Reading the interface of a minibinder against a phage connector protein

A leucine near the end of a short helix marks the site studied here, on the phage gp6-like head-tail connector protein from Pseudomonadota. The same helix carries aspartates, alanines and a methionine, and a loop follows it. The binder is a helical miniprotein of 89 residues. Nothing was tested at the bench: structures and effects on binding alike come from computation.

Target sequence: MTVIDIDVAMQHLRAECEDKSYVTLVLEAAEDNAMQFLNRFFYADTDSMAAAVLDGSAGGAPMLINPSVRAACLLIAGMLYNSREDAVTGTTVSELPQGSRSLLMPYRVGLGV

Starting binder: SLFNLNPKEREALLKILIKEFRKAVKKDLKEGKISKKEAKLMFEFAKEVENGKLNKEIGKEIVKIFRKNPKVSQEVRQLHADIVIVASQ

Folding the sequences together gives this model.
């Protein structure tokens, strides 16, 4: 399940409809990488976020997804989608794209004080 | 930001959020957006939070109401989420 609408990712990647299940896996991986970089979970809406907090699964700093985080996830998904064979090896996908890091950095927690 | 508040700031913010939440719930009830039963549950939640208890079971039941009843105002939804976040710290 993805926070970003799968159709947004399909359009961004210019993917064919037959690739939708693969794009879903790629988008899930992109969102997970973004969440790991942020050291926080993000949610599509307030109801989903509140439910996660009440369940104890939201961590210490849950947030709503915003345009910067969405753009970062789409950049990461683009990198993973374009490197299908290399996505399994991990050597080129262990590093986030530079543009995605810049978009995520303002919302990252756990860096100071 | 609702995070990294000291205890005094958290207590003050929570009082404001509870006050605004009760107002928003009363408005939704008056406008017919929620039932009396739904409003009673939300007031019970607010009362327990005011007394220092985040009742997770009531909080979850309120989220179930939000999912089933699209007429609940965004103000009630947002204030509930804000209270949950602040009170859970």
């Amino acid at each position: 399940m993805t926070v970003i609408d799968i159709d947004v990712a399909m359009q961004h990647l210019r993917a064919e409809c037959e690739d939708k299940s693969y794009v879903t896996l790629v988008l899930e991986a992109a969102e997970d990488n973004a969440m790991q970089f942020l050291n926080r979970f993000f949610y599509a809406d307030t109801d989903s976020m509140a439910a996660a907090v009440l369940d104890g699964s939201a961590g210490g700093a849950p947030m709503l997804i915003n345009p910067s985080v969405r753009a970062a996830c789409l950049l990461i998904a683009g990198m993973l989608y374009n490197s299908r064979e290399d996505a399994v090896t991990g050597t080129t996908v262990s590093e986030l794209p530079q543009g995605s890091r810049s978009l995520l950095m303002p919302y990252r927690v756990g860096l100071g004080v | 930001s609702l995070f990294n508040l000291n205890p005094k700031e958290r207590e003050a913010l929570l009082k404001i959020l509870i006050k605004e939440f009760r107002k928003a719930v009363k408005k939704d009830l008056k406008e017919g957006k929620i039932s009396k039963k739904e409003a009673k549950l939300m007031f019970e939640f607010a009362k327990e939070v005011e007394n220092g208890k985040l009742n997770k079971e009531i909080g979850k039941e309120i989220v179930k109401i939000f999912r089933k009843n699209p007429k609940v105002s965004q103000e009630v939804r947002q204030l509930h989420a804000d209270i949950v976040i602040v009170a859970s710290q």

Each trial mutates the incumbent, the best binder so far, and is compared with it. Mutations carry forward only when the variant ranks better.

Trial 1. What happens with valine in place of Phe3, a binder loop residue resting against target Gly60, Ala61 and Pro62? Prediction: Binding is expected to stay about the same. Valine only grazes target Gly60, which suggests that the ring's contacts contribute little.

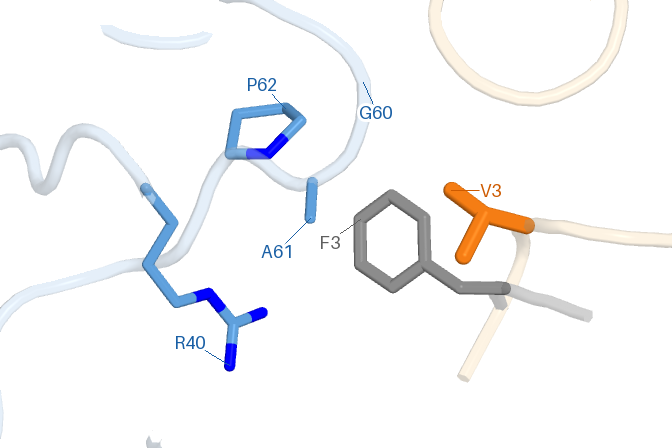
Valine (orange) in place of Phe3 (gray), with target Arg40, Gly60, Ala61 and Pro62 in blue. These views use one predicted model apiece and draw its polar contacts as dashes; only those that persist from model to model count as bonds in the text.

Trial 2. Binder Gly59 lies just within reach of target Leu54, Arg77 forms a salt bridge with target Asp47, and Ala81 brushes target Thr46 and Ala50. What follows from methionine in place of Gly59, tyrosine in place of Arg77 and glutamine in place of Ala81? Prediction: The variant ranks far worse. It cannot be placed reliably on the target. Crowding or the missing positive charge could be responsible, but this trial cannot separate them.

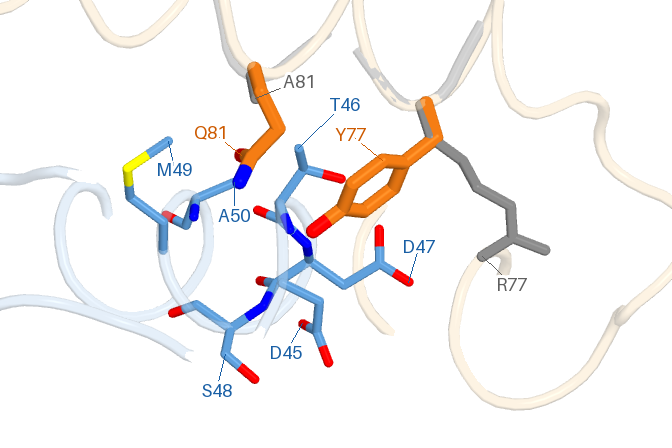
Tyrosine in place of Arg77 and glutamine in place of Ala81, overlaid on the earlier pose beside target Asp45 through Ala50.

Trial 3. How does the binder fare with tyrosine in place of Ile85, which leans from helix 4 onto target Met49? Prediction: The mutation is predicted to destabilize the complex. The binding arrangement becomes uncertain, perhaps because a long ring with a polar tip fits poorly where a compact hydrocarbon sat.

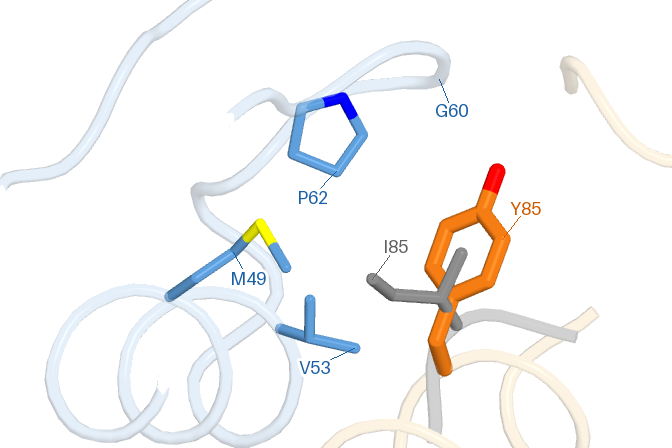
Tyrosine in place of Ile85, with target Met49, Val53, Gly60 and Pro62.

Trial 4. What about glutamate in place of Phe3, putting a charge where the ring meets target Gly60, Ala61 and Pro62? Prediction: The ranking hardly moves. Glutamate makes no lasting contact with the target, so this loop contact appears dispensable.

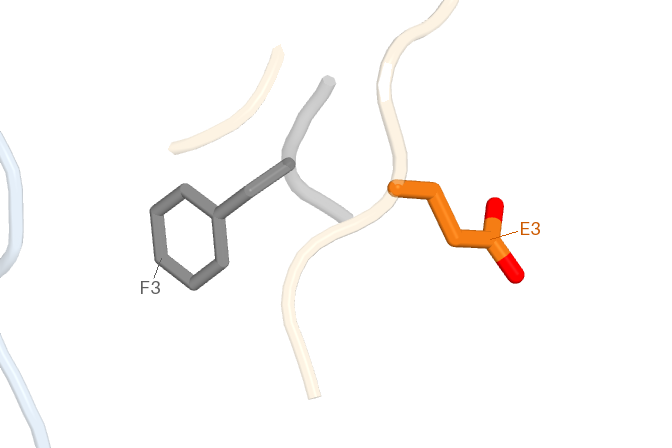
Glutamate in place of Phe3, with the old binder overlaid on the new pose and no target residue near enough to draw.

Trial 5. Lys60, on binder helix 3, lies against target Leu54 and Asp55 and forms a salt bridge with the latter. Does arginine in place of Lys60 matter? Prediction: Predicted binding is stronger, and this variant becomes the incumbent. Arginine keeps the salt bridge and the packing on target Leu54, and adds a hydrogen bond to that leucine's backbone. Binder Ile85 also gains contact with target Pro62. Arginine's broad, donor-rich tip probably lets it serve the carboxylate and the backbone at once.

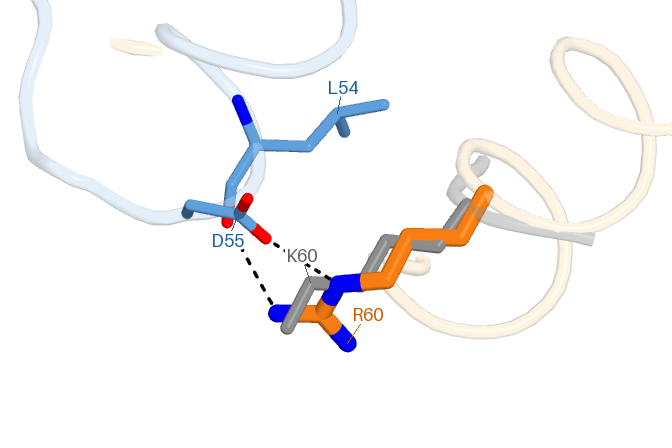
Arginine in place of Lys60, with target Leu54 and Asp55.

Trial 6. What comes of isoleucine in place of Gly59, the helix 3 residue that skims target Leu54? Prediction: The mutation is expected to reduce affinity sharply. No dependable bound arrangement emerges. The helices may approach too closely here for a bulky side chain, which would also fit the methionine in trial 2.

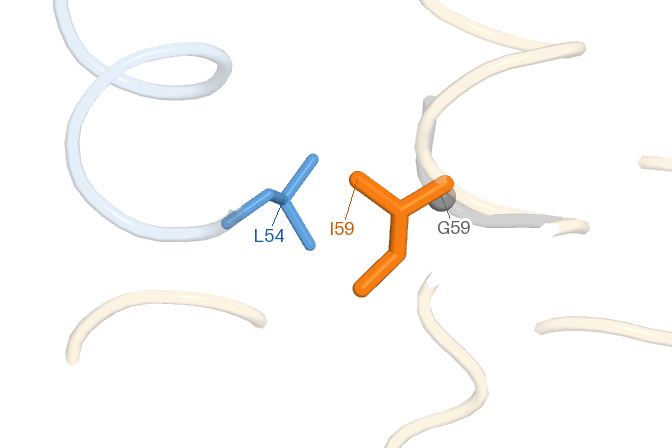
Isoleucine in place of Gly59, overlaid on the earlier pose beside target Leu54.

Trial 7. Gln78, on binder helix 4, lightly touches target Thr46 and Leu64. What does arginine in place of Gln78 do? Prediction: Computed binding is essentially unchanged. Arginine merely brushes target Thr46 and seems to find no partner for its charge.

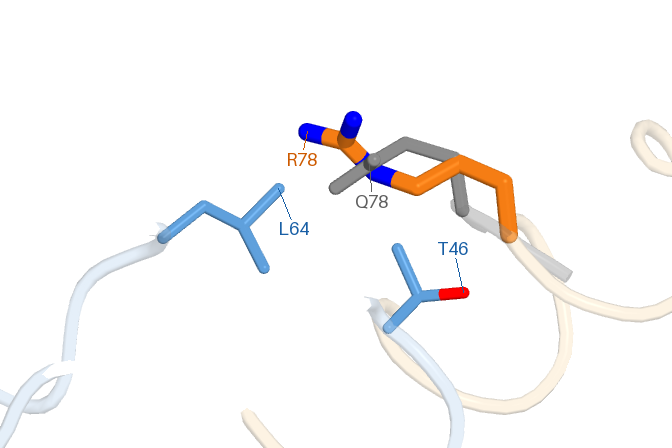
Arginine in place of Gln78, with target Thr46 and Leu64.

Trial 8. Binder Phe3 rests on the target loop, Ala81 grazes target Thr46, Met49 and Ala50, and Ile85 presses on target Met49 and Pro62. How do leucine in place of Phe3, glutamate in place of Ala81 and alanine in place of Ile85 fare together? Prediction: They are predicted to destabilize the complex greatly. The binder's placement is left unresolved. Since position 3 tolerates other changes, the likelier causes are a charge beside a largely nonpolar patch and lost bulk at position 85, though neither is isolated.

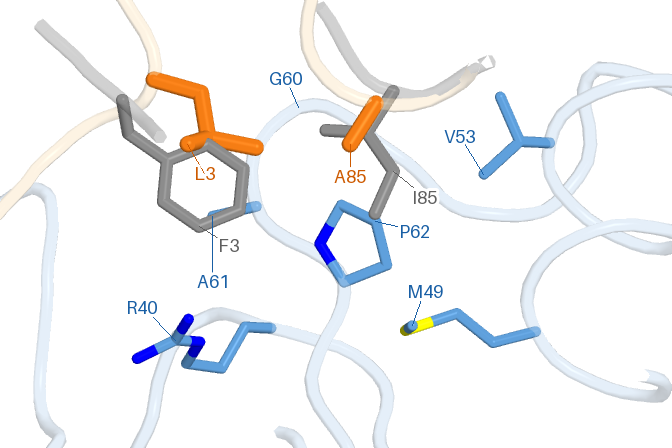
Leucine in place of Phe3 and alanine in place of Ile85, overlaid on the earlier pose near target Met49, Val53 and Gly60 through Pro62.

Trial 9. What if the light contact with target Thr46 and Leu64 is handed to methionine in place of Gln78? Prediction: This variant ranks worse. Methionine settles against target Thr46, while binder Phe3 loses its packing on target Pro62. Given how little Phe3 seems to matter, these contacts do not explain the decline.

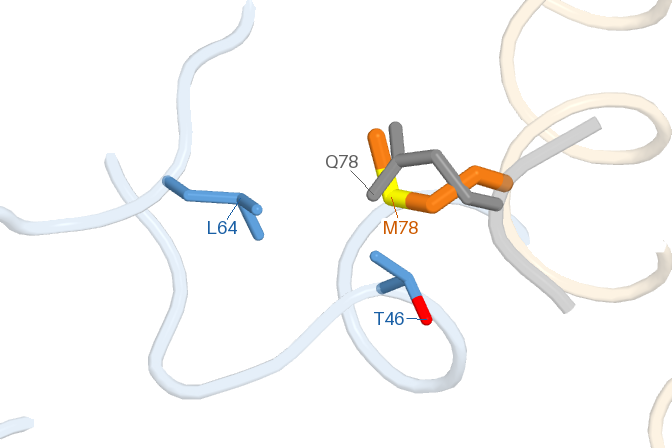
Methionine in place of Gln78, with target Thr46 and Leu64.

Trial 10. Binder Leu13 on helix 1, and Leu41 and Lys47 on helix 2, make no persistent target contact. What results from glutamate in place of Leu13, lysine in place of Leu41 and aspartate in place of Lys47? Prediction: The combination ranks better, and all three enter the incumbent. The new residues do not engage the target either, so contacts offer no explanation. A more polar surface or altered charge balance might favor the binder's fold, but no single mutation can take the credit.

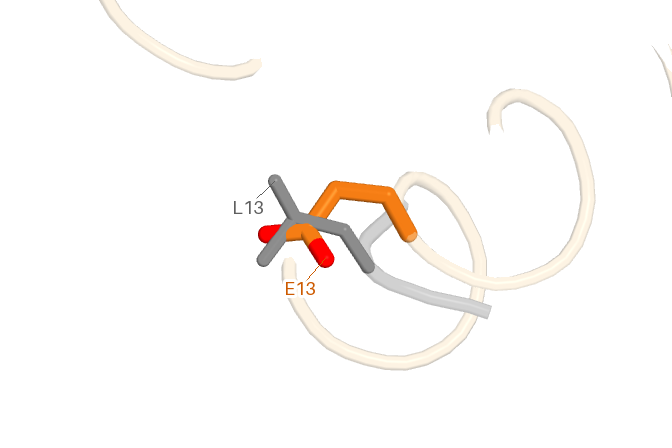
Glutamate in place of Leu13, with no target residue close enough to show.

Trial 11. How does the complex respond to leucine in place of Ala81, whose methyl group on helix 4 just reaches target Thr46, Met49 and Ala50? Prediction: Leucine is expected to enhance affinity and is carried forward. It packs against all three residues. Elsewhere, the binder's own Leu54 meets target Leu54, and binder Phe3 loses its packing on target Ala61. Leucine probably fills space that alanine left open, without the cost of burying a polar group such as the glutamine or glutamate tried earlier.

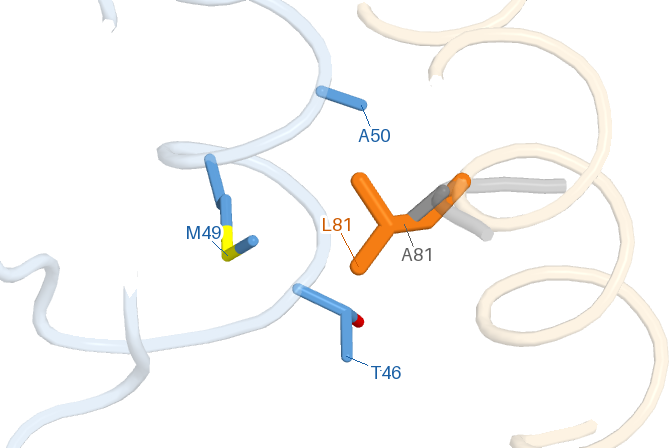
Leucine in place of Ala81, with target Thr46, Met49 and Ala50.

Trial 12. Gln74, on binder helix 4, hydrogen bonds to target Thr46. What is the effect of lysine in place of Gln74? Prediction: The variant ranks level with the incumbent. Lysine holds no steady contact, suggesting that the hydrogen bond is worth little, perhaps because water can substitute.

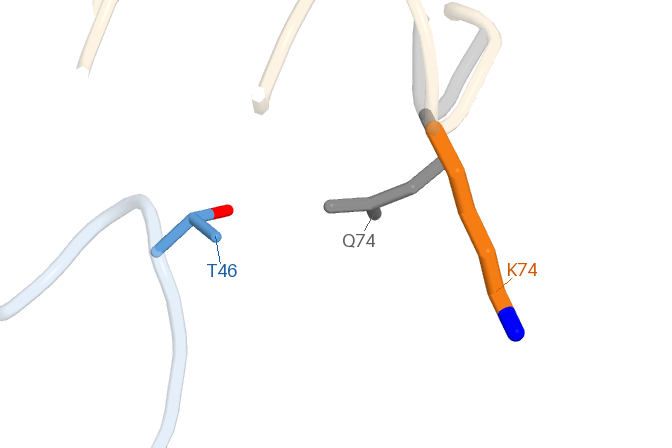
Lysine in place of Gln74, with target Thr46.

Trial 13. Along binder helix 3, Arg60 engages target Leu54 and Asp55, Val63 sits against target Asp47 and Ala51, and Phe66 also meets target Asp47. What happens with leucine in place of Arg60, arginine in place of Val63 and methionine in place of Phe66? Prediction: Predicted binding is much weaker. Position 60 loses its salt bridge, hydrogen bond and packing, Arg63 retains only target Ala51, and Met66 still meets target Asp47. Binder Lys56 comes away from target Leu54, while Arg77 adds packing on target Asp47. Losing Arg60 is a plausible cause, although the other mutations may share the blame.

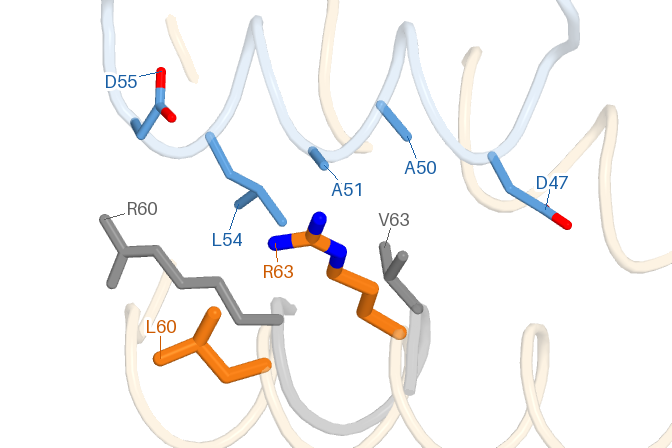
Arginine in place of Val63 and leucine in place of Arg60, with target Asp47, Ala50, Ala51, Leu54 and Asp55.

Trial 14. Ser88, at the end of binder helix 4, grazes target Val53. Does aspartate in place of Ser88 make a difference? Prediction: Expected affinity stays about where it was. Aspartate lies closer against target Val53, while binder Leu54 loses its packing on target Leu54. A carboxylate probably gains little from a nonpolar neighbor.

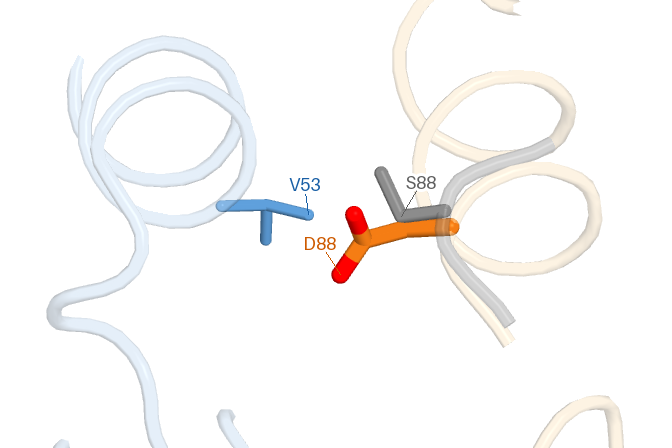
Aspartate in place of Ser88, with target Val53.

Trial 15. What about threonine in place of Val72, a binder loop residue with no sustained target contact? Prediction: The two designs rank about equally. Threonine also stays clear of the target, and its similar shape presumably suits the loop just as well.

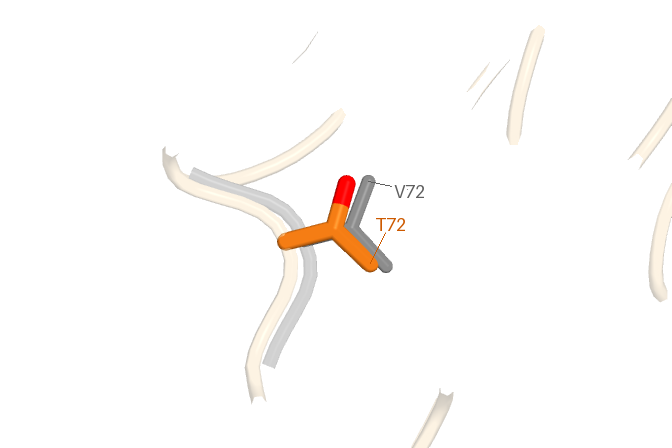
Threonine in place of Val72, with no target residue near enough to appear.

Trial 16. His80, on binder helix 4, has glancing contact with target Ala50 and Leu54. How does isoleucine in place of His80 compare? Prediction: Modelled binding is much the same. Isoleucine brushes only target Ala50. Binder Val84 gains packing on that alanine and binder Leu54 loses its packing on target Leu54, shifts that may offset each other.

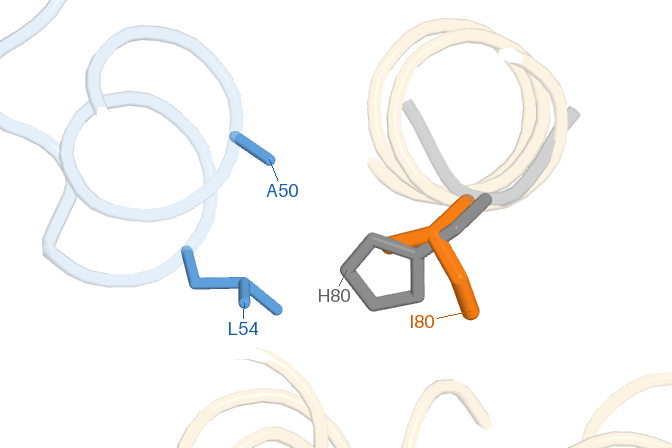
Isoleucine in place of His80, with target Ala50 and Leu54.

Trial 17. What follows from tryptophan in place of Val84, which nestles from helix 4 against target Val53 and Leu54? Prediction: Tryptophan is predicted to destabilize the complex severely. It keeps the packing on target Leu54 but not on Val53, and binder Leu54 loses its hold on target Leu54. The large ring probably cannot fit where valine does and pushes the surfaces apart.

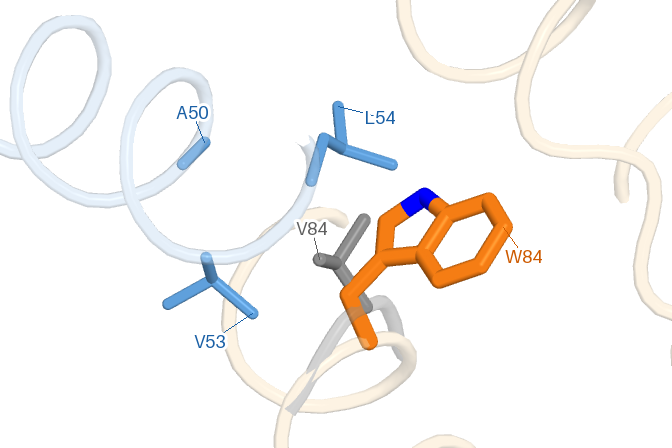
Tryptophan in place of Val84, with target Ala50, Val53 and Leu54.

The best design overall is the incumbent from trial 11, which ranks far better than the start and has a confidently predicted interface. It carries glutamate in place of Leu13, lysine in place of Leu41, aspartate in place of Lys47, arginine in place of Lys60 and leucine in place of Ala81.

Final binder: SLFNLNPKEREAELKILIKEFRKAVKKDLKEGKISKKEAKKMFEFADEVENGKLNKEIGREIVKIFRKNPKVSQEVRQLHLDIVIVASQ

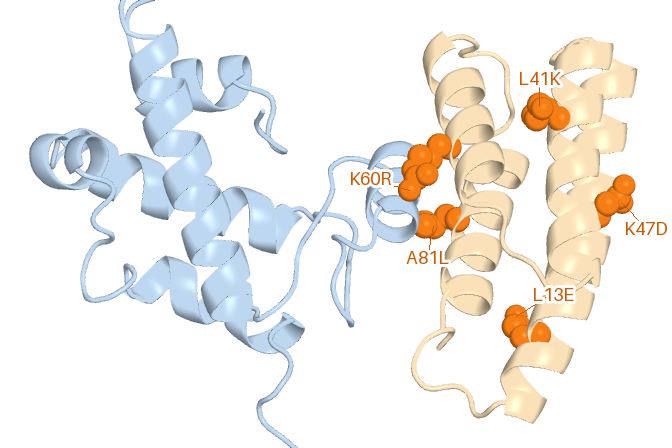
The whole final complex, with the target pale blue, the binder pale orange and side chains that differ from the start as orange spheres.

The predictions favor a binder whose helices 3 and 4 cover the target helix from Thr46 to Asp55, with nonpolar packing in the middle and a salt bridge at each end. On the binder, that means leucine at 81 against target Thr46, Met49 and Ala50, a compact valine at 84 against target Val53 and Leu54, and isoleucine rather than tyrosine at 85. Arginine is preferred to lysine at 60, reaching both target Asp55 and the neighboring backbone. Binder Arg77 pairs with target Asp47, which Val63 and Phe66 also cover, though these three are tested only in combinations.

The predictions disfavor bulk at binder Gly59, large rings at 84 or 85 and methionine at 78, and, less certainly, polar residues at 81 or the removal of either arginine. Binder positions 3, 72, 74, 80 and 88 tolerate the mutations tried, and the charged trio at 13, 41 and 47 is favored as a group despite lying off the interface.